# Swap by swap: a nanobody against an EthD family reductase

The target is an EthD family reductase: MVKLTVLYDQPADPAAFEKYYLETHIPEHGQQIPNVIKLEANKAVGDNPPFYRSADLYFENMASFQAALAHPIGQAAVADLDNFAKDRYKILITEMQPIKSLATVKA

The starting nanobody, numbered sequentially rather than by an antibody scheme: QLQLVESGGGLVQAGGSLRLSCTASGSYLVIGWFRQGPGKEREFVAVIVGIDGSTYYVDSVKGRFTISRDNAKNTLYLQMNSLKSEDTAVYYCAARELHNYRLRQYWGKGTRVTVSS

Predicted structure:
């Protein structure tokens, strides 16, 4: 499983960021990206978090992620980041290392 | 920095064929072709996924255009058959790669294709 993470820095105008993010970026771009198994839109908790928000997009494997990136919808979604978070985000691409689940450790 | 150098553009009669090439100086997640016709926005044409070589095309070129690559030469090709006047455009090689926590889009300088009727 491959995960795309977008880490958003503190926006200059949080109200404008929230409006665009929730009303435009997610419904018109984030939710339309092909091959996404799960989409998480997260808000940092705490008094002075190192990032304002994160987004996590899960893909079955590297090939399905690269296909989504190649698709015009995926391309437009990446480009749309500059409409509300220009110069205020970082992208990470990670591969999942399987770890034994604590919820299933019974024996 | 990833560099992309296109070649192979020219003047061709409608119904004819042309082959474009793009040499890349490094690795990429995806690589492909875009085009910009006169007075139009740049549009997607075709792409190859870097890891497995899967291909995707805009509907208007399916069955006429074939994207391929030679990994030994790090070179991308676009075979354009059954060309139409609507295919007249500057064709750009483009690639995406993760650099400094950004999905960077890298562009070549473009190669002109003119289809006369």
């Amino acid at each position: 499983m491959v995960k795309l993470t977008v880490l958003y820095d503190q926006p200059a105008d949080p109200a404008a960021f929230e409006k665009y993010y929730l009303e435009t970026h997610i419904p018109e771009h984030g939710q339309q990206i092909p091959n996404v198994i799960k989409l998480e839109a997260n808000k940092a908790v705490g008094d002075n978090p190192p990032f304002y928000r994160s987004a996590d997009l899960y893909f079955e494997n590297m090939a399905s992620f690269q296909a989504a990136l190649a698709h015009p919808i995926g391309q437009a979604a990446v480009a749309d980041l500059d409409n509300f978070a220009k110069d205020r985000y970082k992208i990470l691409i990670t591969e999942m290392q399987p770890i034994k689940s604590l919820a299933t450790v019974k024996a | 920095q990833l560099q992309l150098v296109e070649s192979g553009g020219g003047l061709v009669q409608a119904g004819g064929s042309l082959r474009l090439s793009c040499t890349a100086s490094g690795s990429y997640l995806v690589i492909g072709w875009f085009r910009q016709g006169p007075g139009k926005e740049r549009e997607f044409v075709a792409v190859i996924v870097g890891i497995d070589g899967s291909t995707y095309y805009v509907d208007s070129v399916k069955g006429r255009f074939t994207i391929s690559r030679d990994n030994a030469k790090n070179t991308l090709y676009l075979q354009m058959n059954s060309l139409k006047s609507e295919d007249t455009a500057v064709y750009y090689c483009a690639a995406r790669e993760l650099h400094n926590y950004r999905l960077r889009q890298y562009w070549g300088k473009g190669t002109r294709v003119t289809v006369s009727s």

All structures and binding outcomes here are computed predictions, not measurements.

## Round 1: Tyr101→Gly

Predicted affinity for the Tyr101→Gly variant goes down. The binder's Tyr101 lies against target Lys90 and Leu92, and its backbone hydrogen-bonds to that of target Ile91. With glycine, the binder cannot be placed reliably. Glycine could still form that bond, so the likely costs are the missing ring and a floppier loop. The starting design remains the current lead.

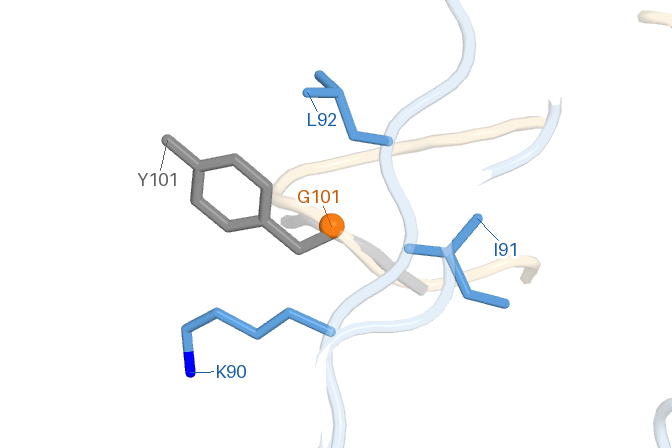
Tyr101→Gly beside target Lys90, Ile91 and Leu92, with the old side chain gray, the new orange and the target's residues blue. The close-ups each come from a single predicted structure, whose polar contacts are dashed; the discussion ignores those that don't recur across predictions.

## Round 2: Val30→Met

What Val30→Met produces is weaker predicted binding. Valine touches target Gln66, Leu69 and Ala70, whereas methionine meets Phe65 and Gln66. The binder shifts and its Leu29 loses hold of the target, suggesting that the longer side chain fits only by displacing its neighbours.

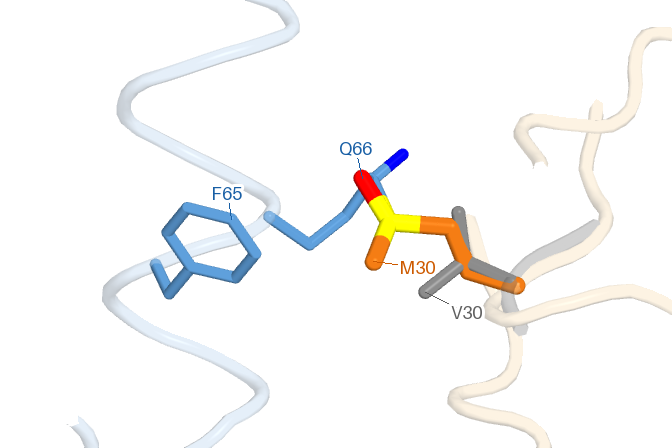
Val30→Met near target Phe65 and Gln66, with the old binder overlaid on the new pose.

## Round 3: Leu29→Ile

The prediction marks Leu29→Ile as affinity-reducing. Leucine rests on target Gln66 and Leu69, but the isoleucine variant has no dependable pose. The two residues are the same size, so branching next to the backbone may be the difficulty.

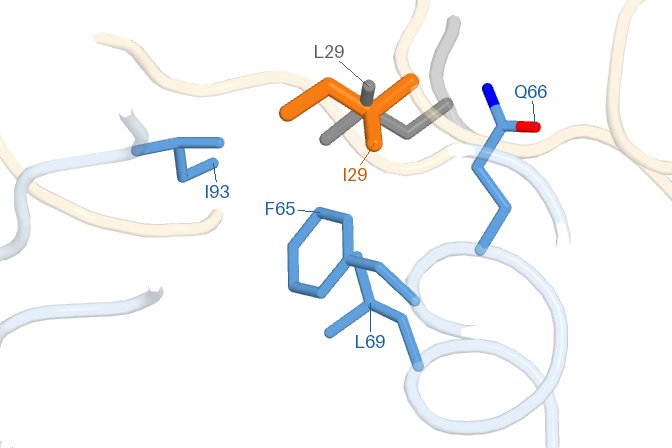
Leu29→Ile beside target Phe65, Gln66, Leu69 and Ile93.

## Round 4: Leu29→Gly, Gly50→Leu, Tyr56→Phe, Arg96→Asn

The computed verdict on these swaps is a severely impaired binder. All the original residues touch the target: the binder's Gly50, for example, makes a backbone hydrogen bond to target Gln66, and its Arg96 spans target Leu69, Gln75 and Val78. No convincing complex emerges afterwards, and no single swap can be blamed.

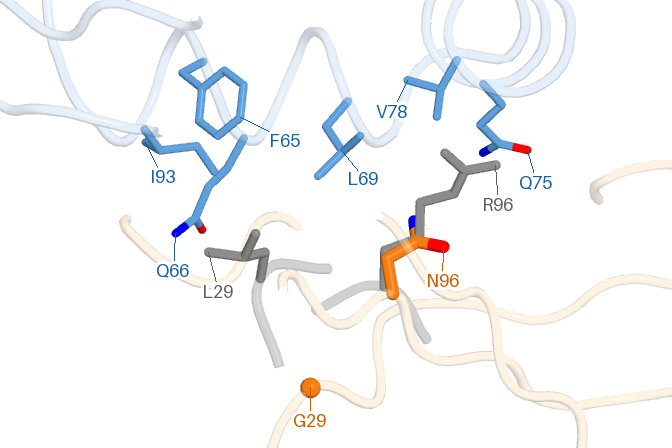
Arg96→Asn and Leu29→Gly, overlaid on the earlier pose, near target Gln66, Leu69, Gln75 and Val78.

## Round 5: Leu103→Lys

Introducing Leu103→Lys is expected to lower binding sharply. Leucine occupies a hydrophobic patch formed by target Leu69, Val78 and Ile91, and with lysine the binder's placement becomes uncertain. Burying a charge among greasy side chains is costly, which plausibly explains the loss.

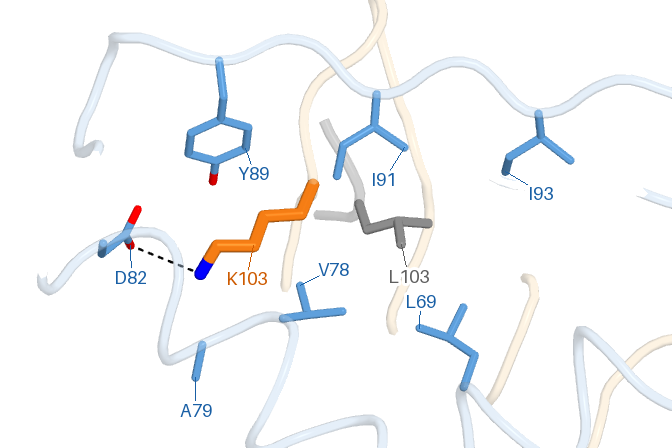
Leu103→Lys among target Leu69, Val78, Asp82, Tyr89 and Ile91.

## Round 6: Leu98→Val

The modelled effect of Leu98→Val is roughly neutral. Leucine reaches target Ile91 and Ile93, while the shorter valine keeps only Ile93. The lost contact seems dispensable, but the swap is not kept.

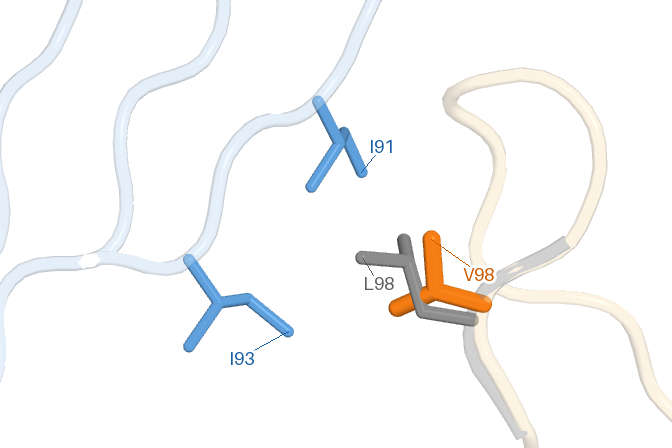
Leu98→Val beside target Ile91 and Ile93.

## Round 7: Gly50→Ser, Tyr56→Leu, Arg96→Leu, Tyr101→Gln

Predicted affinity for this variant falls. The binder shifts, and its Ser50 lacks glycine's hydrogen bond to target Gln66. Binder position 56 moves from target Ala67 to Ala63, and position 96 trades target Gln75 and Val78 for Phe65. The new Gln101 keeps the backbone bond to target Ile91 but loses Leu92. Any of these changes could contribute.

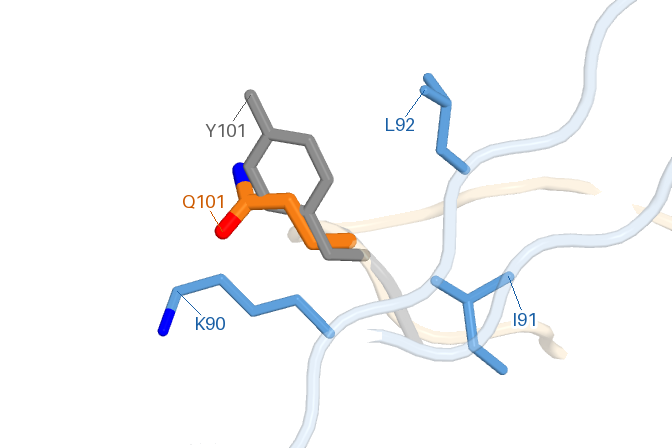
Tyr101→Gln beside target Lys90, Ile91 and Leu92.

## Round 8: Leu29→Tyr

Leu29→Tyr produces tighter predicted binding and gives a new current lead. Tyrosine retains leucine's contacts with target Gln66 and Leu69 and adds Phe65 and Ile93, bridging a helix and a strand. That reach apparently outweighs contacts lost by the binder's Val30, Phe34 and Phe44.

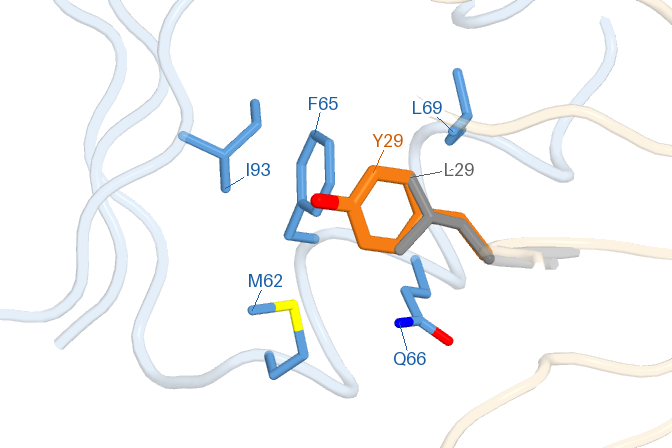
Leu29→Tyr among target Met62, Phe65, Gln66, Leu69 and Ile93.

## Round 9: Tyr29→Glu, Gly50→Met, Arg102→Ile, Leu103→Val

This set is predicted to be strongly affinity-reducing, and it yields no trustworthy pose. In the current lead, the binder's Arg102 forms a salt bridge with target Asp87 and hydrogen-bonds to the backbone of target Tyr89. An isoleucine side chain can do neither. Glutamate also brings charge to a largely hydrophobic spot, so several causes are plausible.

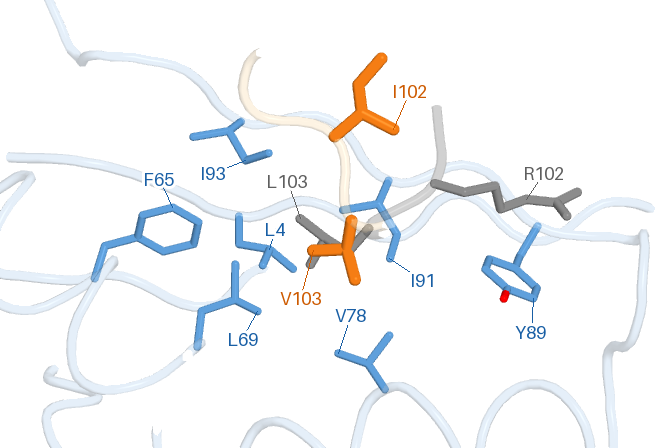
Leu103→Val and Arg102→Ile near target Leu69, Val78, Tyr89 and Ile91.

## Round 10: Tyr101→Gly

On the current lead, the computed verdict for Tyr101→Gly is a greatly impaired binder. Removing the ring that covers target Lys90 and Leu92 again leaves the pose unresolved. The binder's Tyr29 apparently cannot compensate.

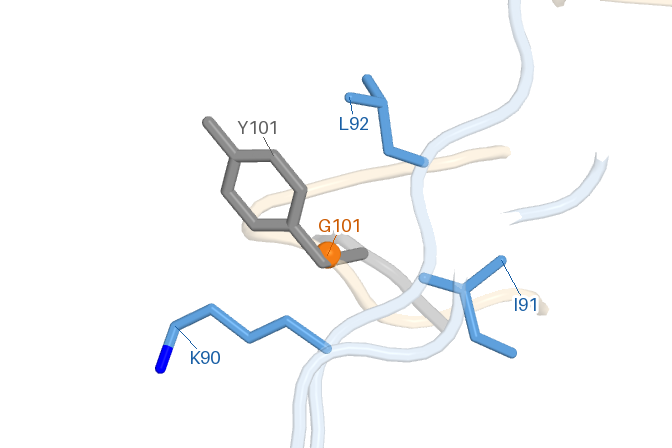
Tyr101→Gly next to target Lys90, Ile91 and Leu92.

## Round 11: Tyr29→Arg, Val30→Leu, Arg102→Leu, Leu103→Gly

Introducing these swaps is expected to lower binding steeply, and no credible arrangement is found. Leucine cannot replace arginine's salt bridge to target Asp87, and glycine offers no side chain to target Leu69, Val78 and Ile91. The result fits round 5, though the swaps' separate effects are unknown.

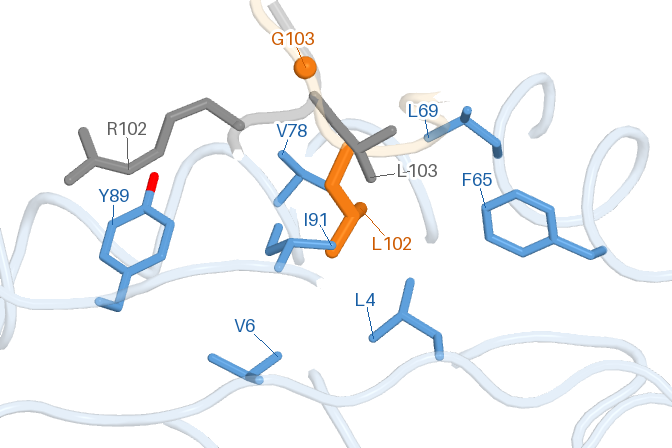
Arg102→Leu and Leu103→Gly, overlaid on the earlier pose, near target Leu69, Val78, Tyr89 and Ile91.

## Round 12: Val30→Thr, Val49→Leu, Ile51→Val, Arg102→Lys

The modelled effect is favorable for binding, and all four swaps enter the current lead. The binder's Leu49 still touches target Gln66 and Ala67, and its Val51 preserves the contacts with target Met62, Ala63 and Gln66. Its Thr30 exchanges target Leu69 for Gln66, while its Lys102 keeps the bridge to target Asp87 but loses the hydrogen bond to Tyr89.

Elsewhere, binder Tyr56 gains target Ala67 and binder Leu103 gains target Phe65. These conservative swaps may together allow a closer fit.

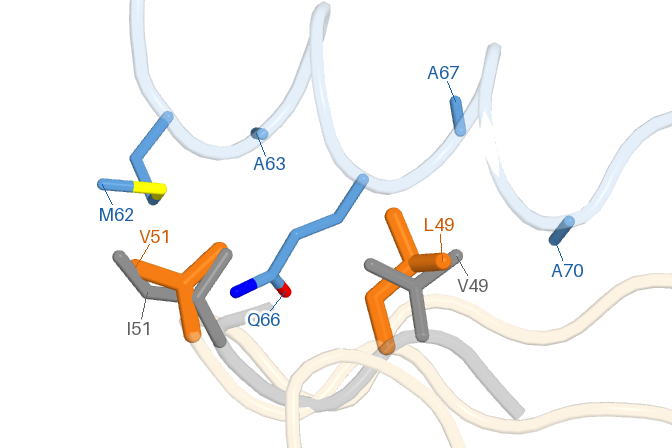
Ile51→Val and Val49→Leu beside target Met62, Ala63, Gln66, Ala67 and Ala70.

## Round 13: Tyr29→Leu, Gly50→Ala, Arg96→Met, His99→Val

Predicted affinity for this variant stays about the same, so the current lead stands. The binder's Leu29 gives up target Phe65 and Ile93, although its Leu98 picks up Ile93. Binder positions 50 and 96 keep their contacts, and 99 has no lasting one either way. Tyrosine's earlier advantage may depend on context, or be offset by the other swaps.

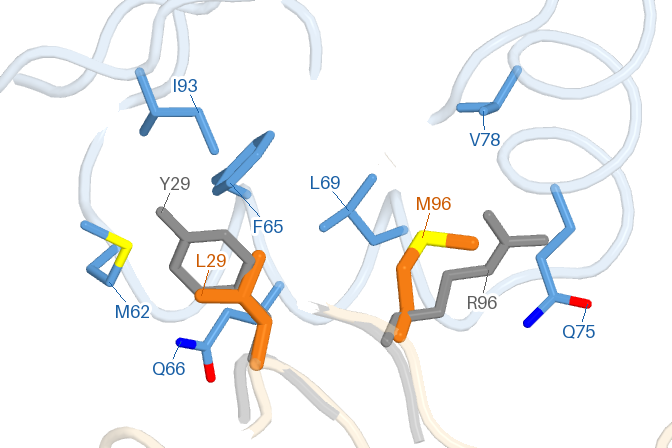
Tyr29→Leu and Arg96→Met near target Phe65, Gln66, Leu69, Gln75 and Ile93.

## Round 14: Gly50→Ala

Alone, Gly50→Ala produces essentially unaltered predicted binding and is not kept. The hydrogen bond to target Gln66 comes from the binder's backbone and survives the added methyl group.

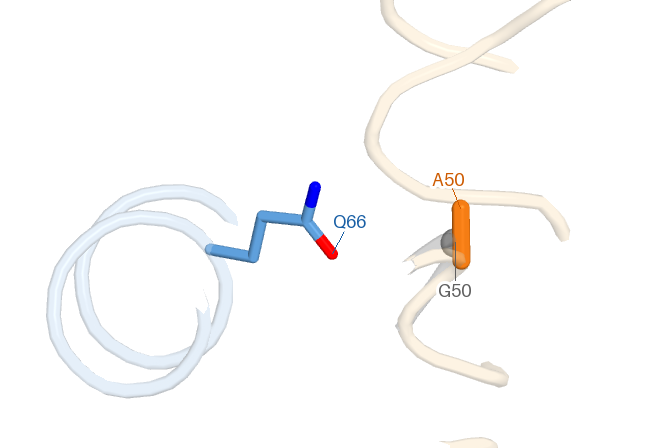
Gly50→Ala beside target Gln66.

## Round 15: Arg96→Met

The prediction marks Arg96→Met as about affinity-neutral, leaving the current lead unchanged. Both side chains lean on target Leu69, which suggests that arginine contributes its long hydrocarbon stem here more than its charge.

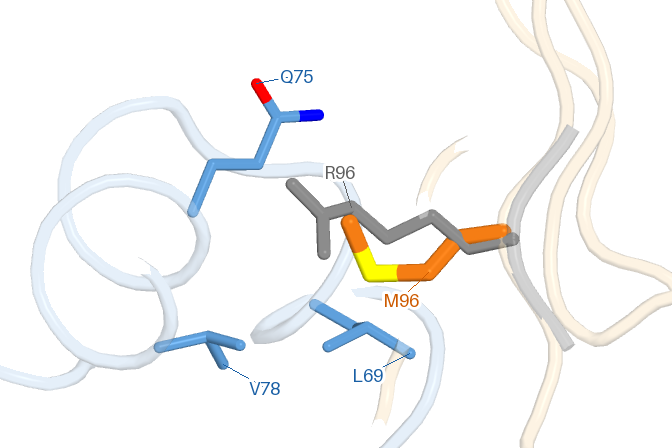
Arg96→Met beside target Leu69, Gln75 and Val78.

## Round 16: Gly50→Ala, Arg96→Met, Asn100→Asp, Gln105→Lys

The computed verdict is an improved binder, and all four swaps are carried forward. The binder's Lys105 hydrogen-bonds to target Gln75, where glutamine had no stable contact. Its Ala50 and Met96 retain the existing contacts, and position 100 remains without a steady partner. Since the first two swaps were neutral alone, lysine is a tempting explanation, but aspartate or the combination could also be responsible.

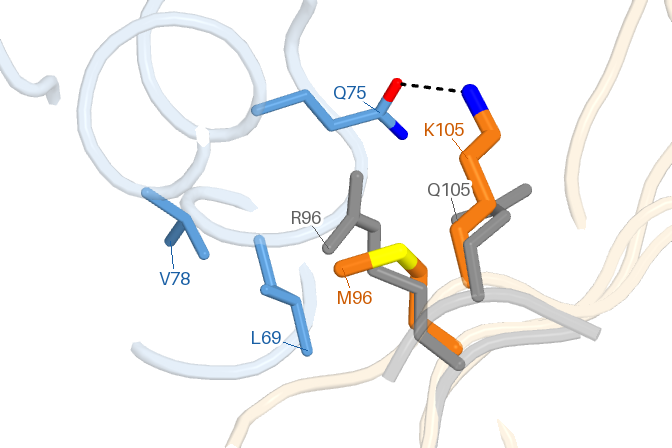
Arg96→Met and Gln105→Lys near target Leu69, Gln75 and Val78.

## Round 17: Glu97→Ala

Introducing Glu97→Ala is expected to raise binding, and the swap joins the current lead. Neither residue consistently touches the target, so direct contacts do not explain the gain. The loop may resettle: binder Tyr29 gains target Ile93 and binder Met96 gains target Gln75. Meanwhile, binder Lys102 loses its bridge to target Asp87, and binder Leu103 leaves target Phe65.

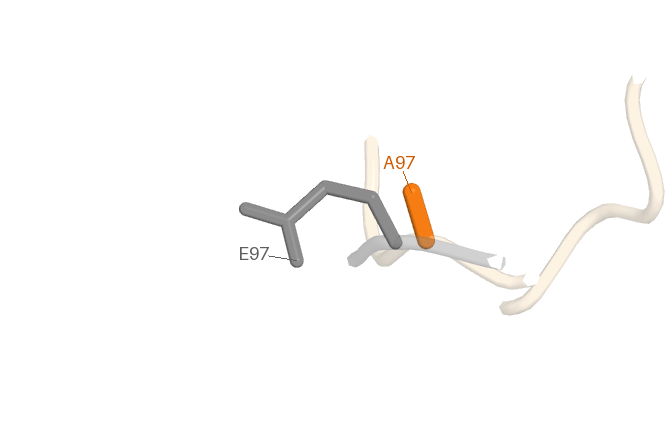
Glu97→Ala, with no target residue close enough to be drawn.

## The resulting design

The round 17 design is the best overall, with a confidently modelled interface and far better predicted binding than the start. It carries Leu29→Tyr, Val30→Thr, Val49→Leu, Gly50→Ala, Ile51→Val, Arg96→Met, Glu97→Ala, Asn100→Asp, Arg102→Lys and Gln105→Lys.

Its sequence: QLQLVESGGGLVQAGGSLRLSCTASGSYYTIGWFRQGPGKEREFVAVILAVDGSTYYVDSVKGRFTISRDNAKNTLYLQMNSLKSEDTAVYYCAAMALHDYKLRKYWGKGTRVTVSS

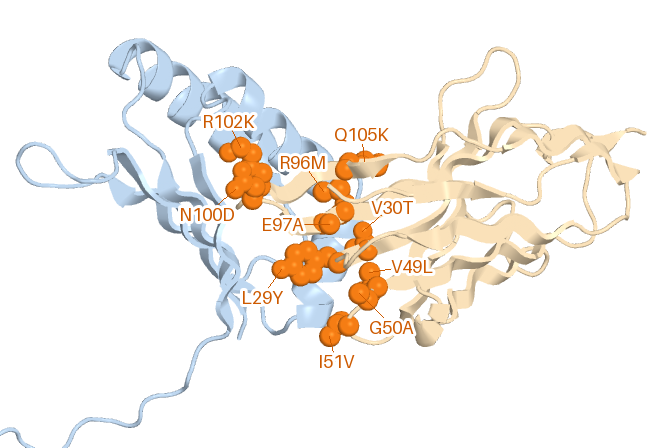
The whole final complex, with the target pale blue, the binder pale orange and side chains that differ from the start as orange spheres.

## What this target wants from a binder

The predictions favor hydrophobic cover where the target's helices meet its strand. The clearest cases are binder Leu103, against target Leu69, Val78 and Ile91, and binder Tyr101, which lies over target Lys90 and Leu92 and pairs its backbone with Ile91. Tyrosine at binder position 29 extends this cover to target Phe65 and Ile93, though leucine matches it in one combination.

Around target Gln66, they favor backbone hydrogen bonds from binder positions 50 and 51, with glycine or alanine at 50, aliphatic residues at 49 and 51, and a compact residue at 30. Binder position 96 accepts arginine or methionine, and 97 does better with alanine than glutamate. Every lead has a long, basic side chain at 102, although the salt bridge appears optional. Lysine at 105 offers a bond to target Gln75, but its benefit is never isolated.

Single swaps argue against lysine at binder position 103, glycine at 101, methionine at 30 and isoleucine at 29. Changing the character of several contact residues at once also tends to lower predicted affinity.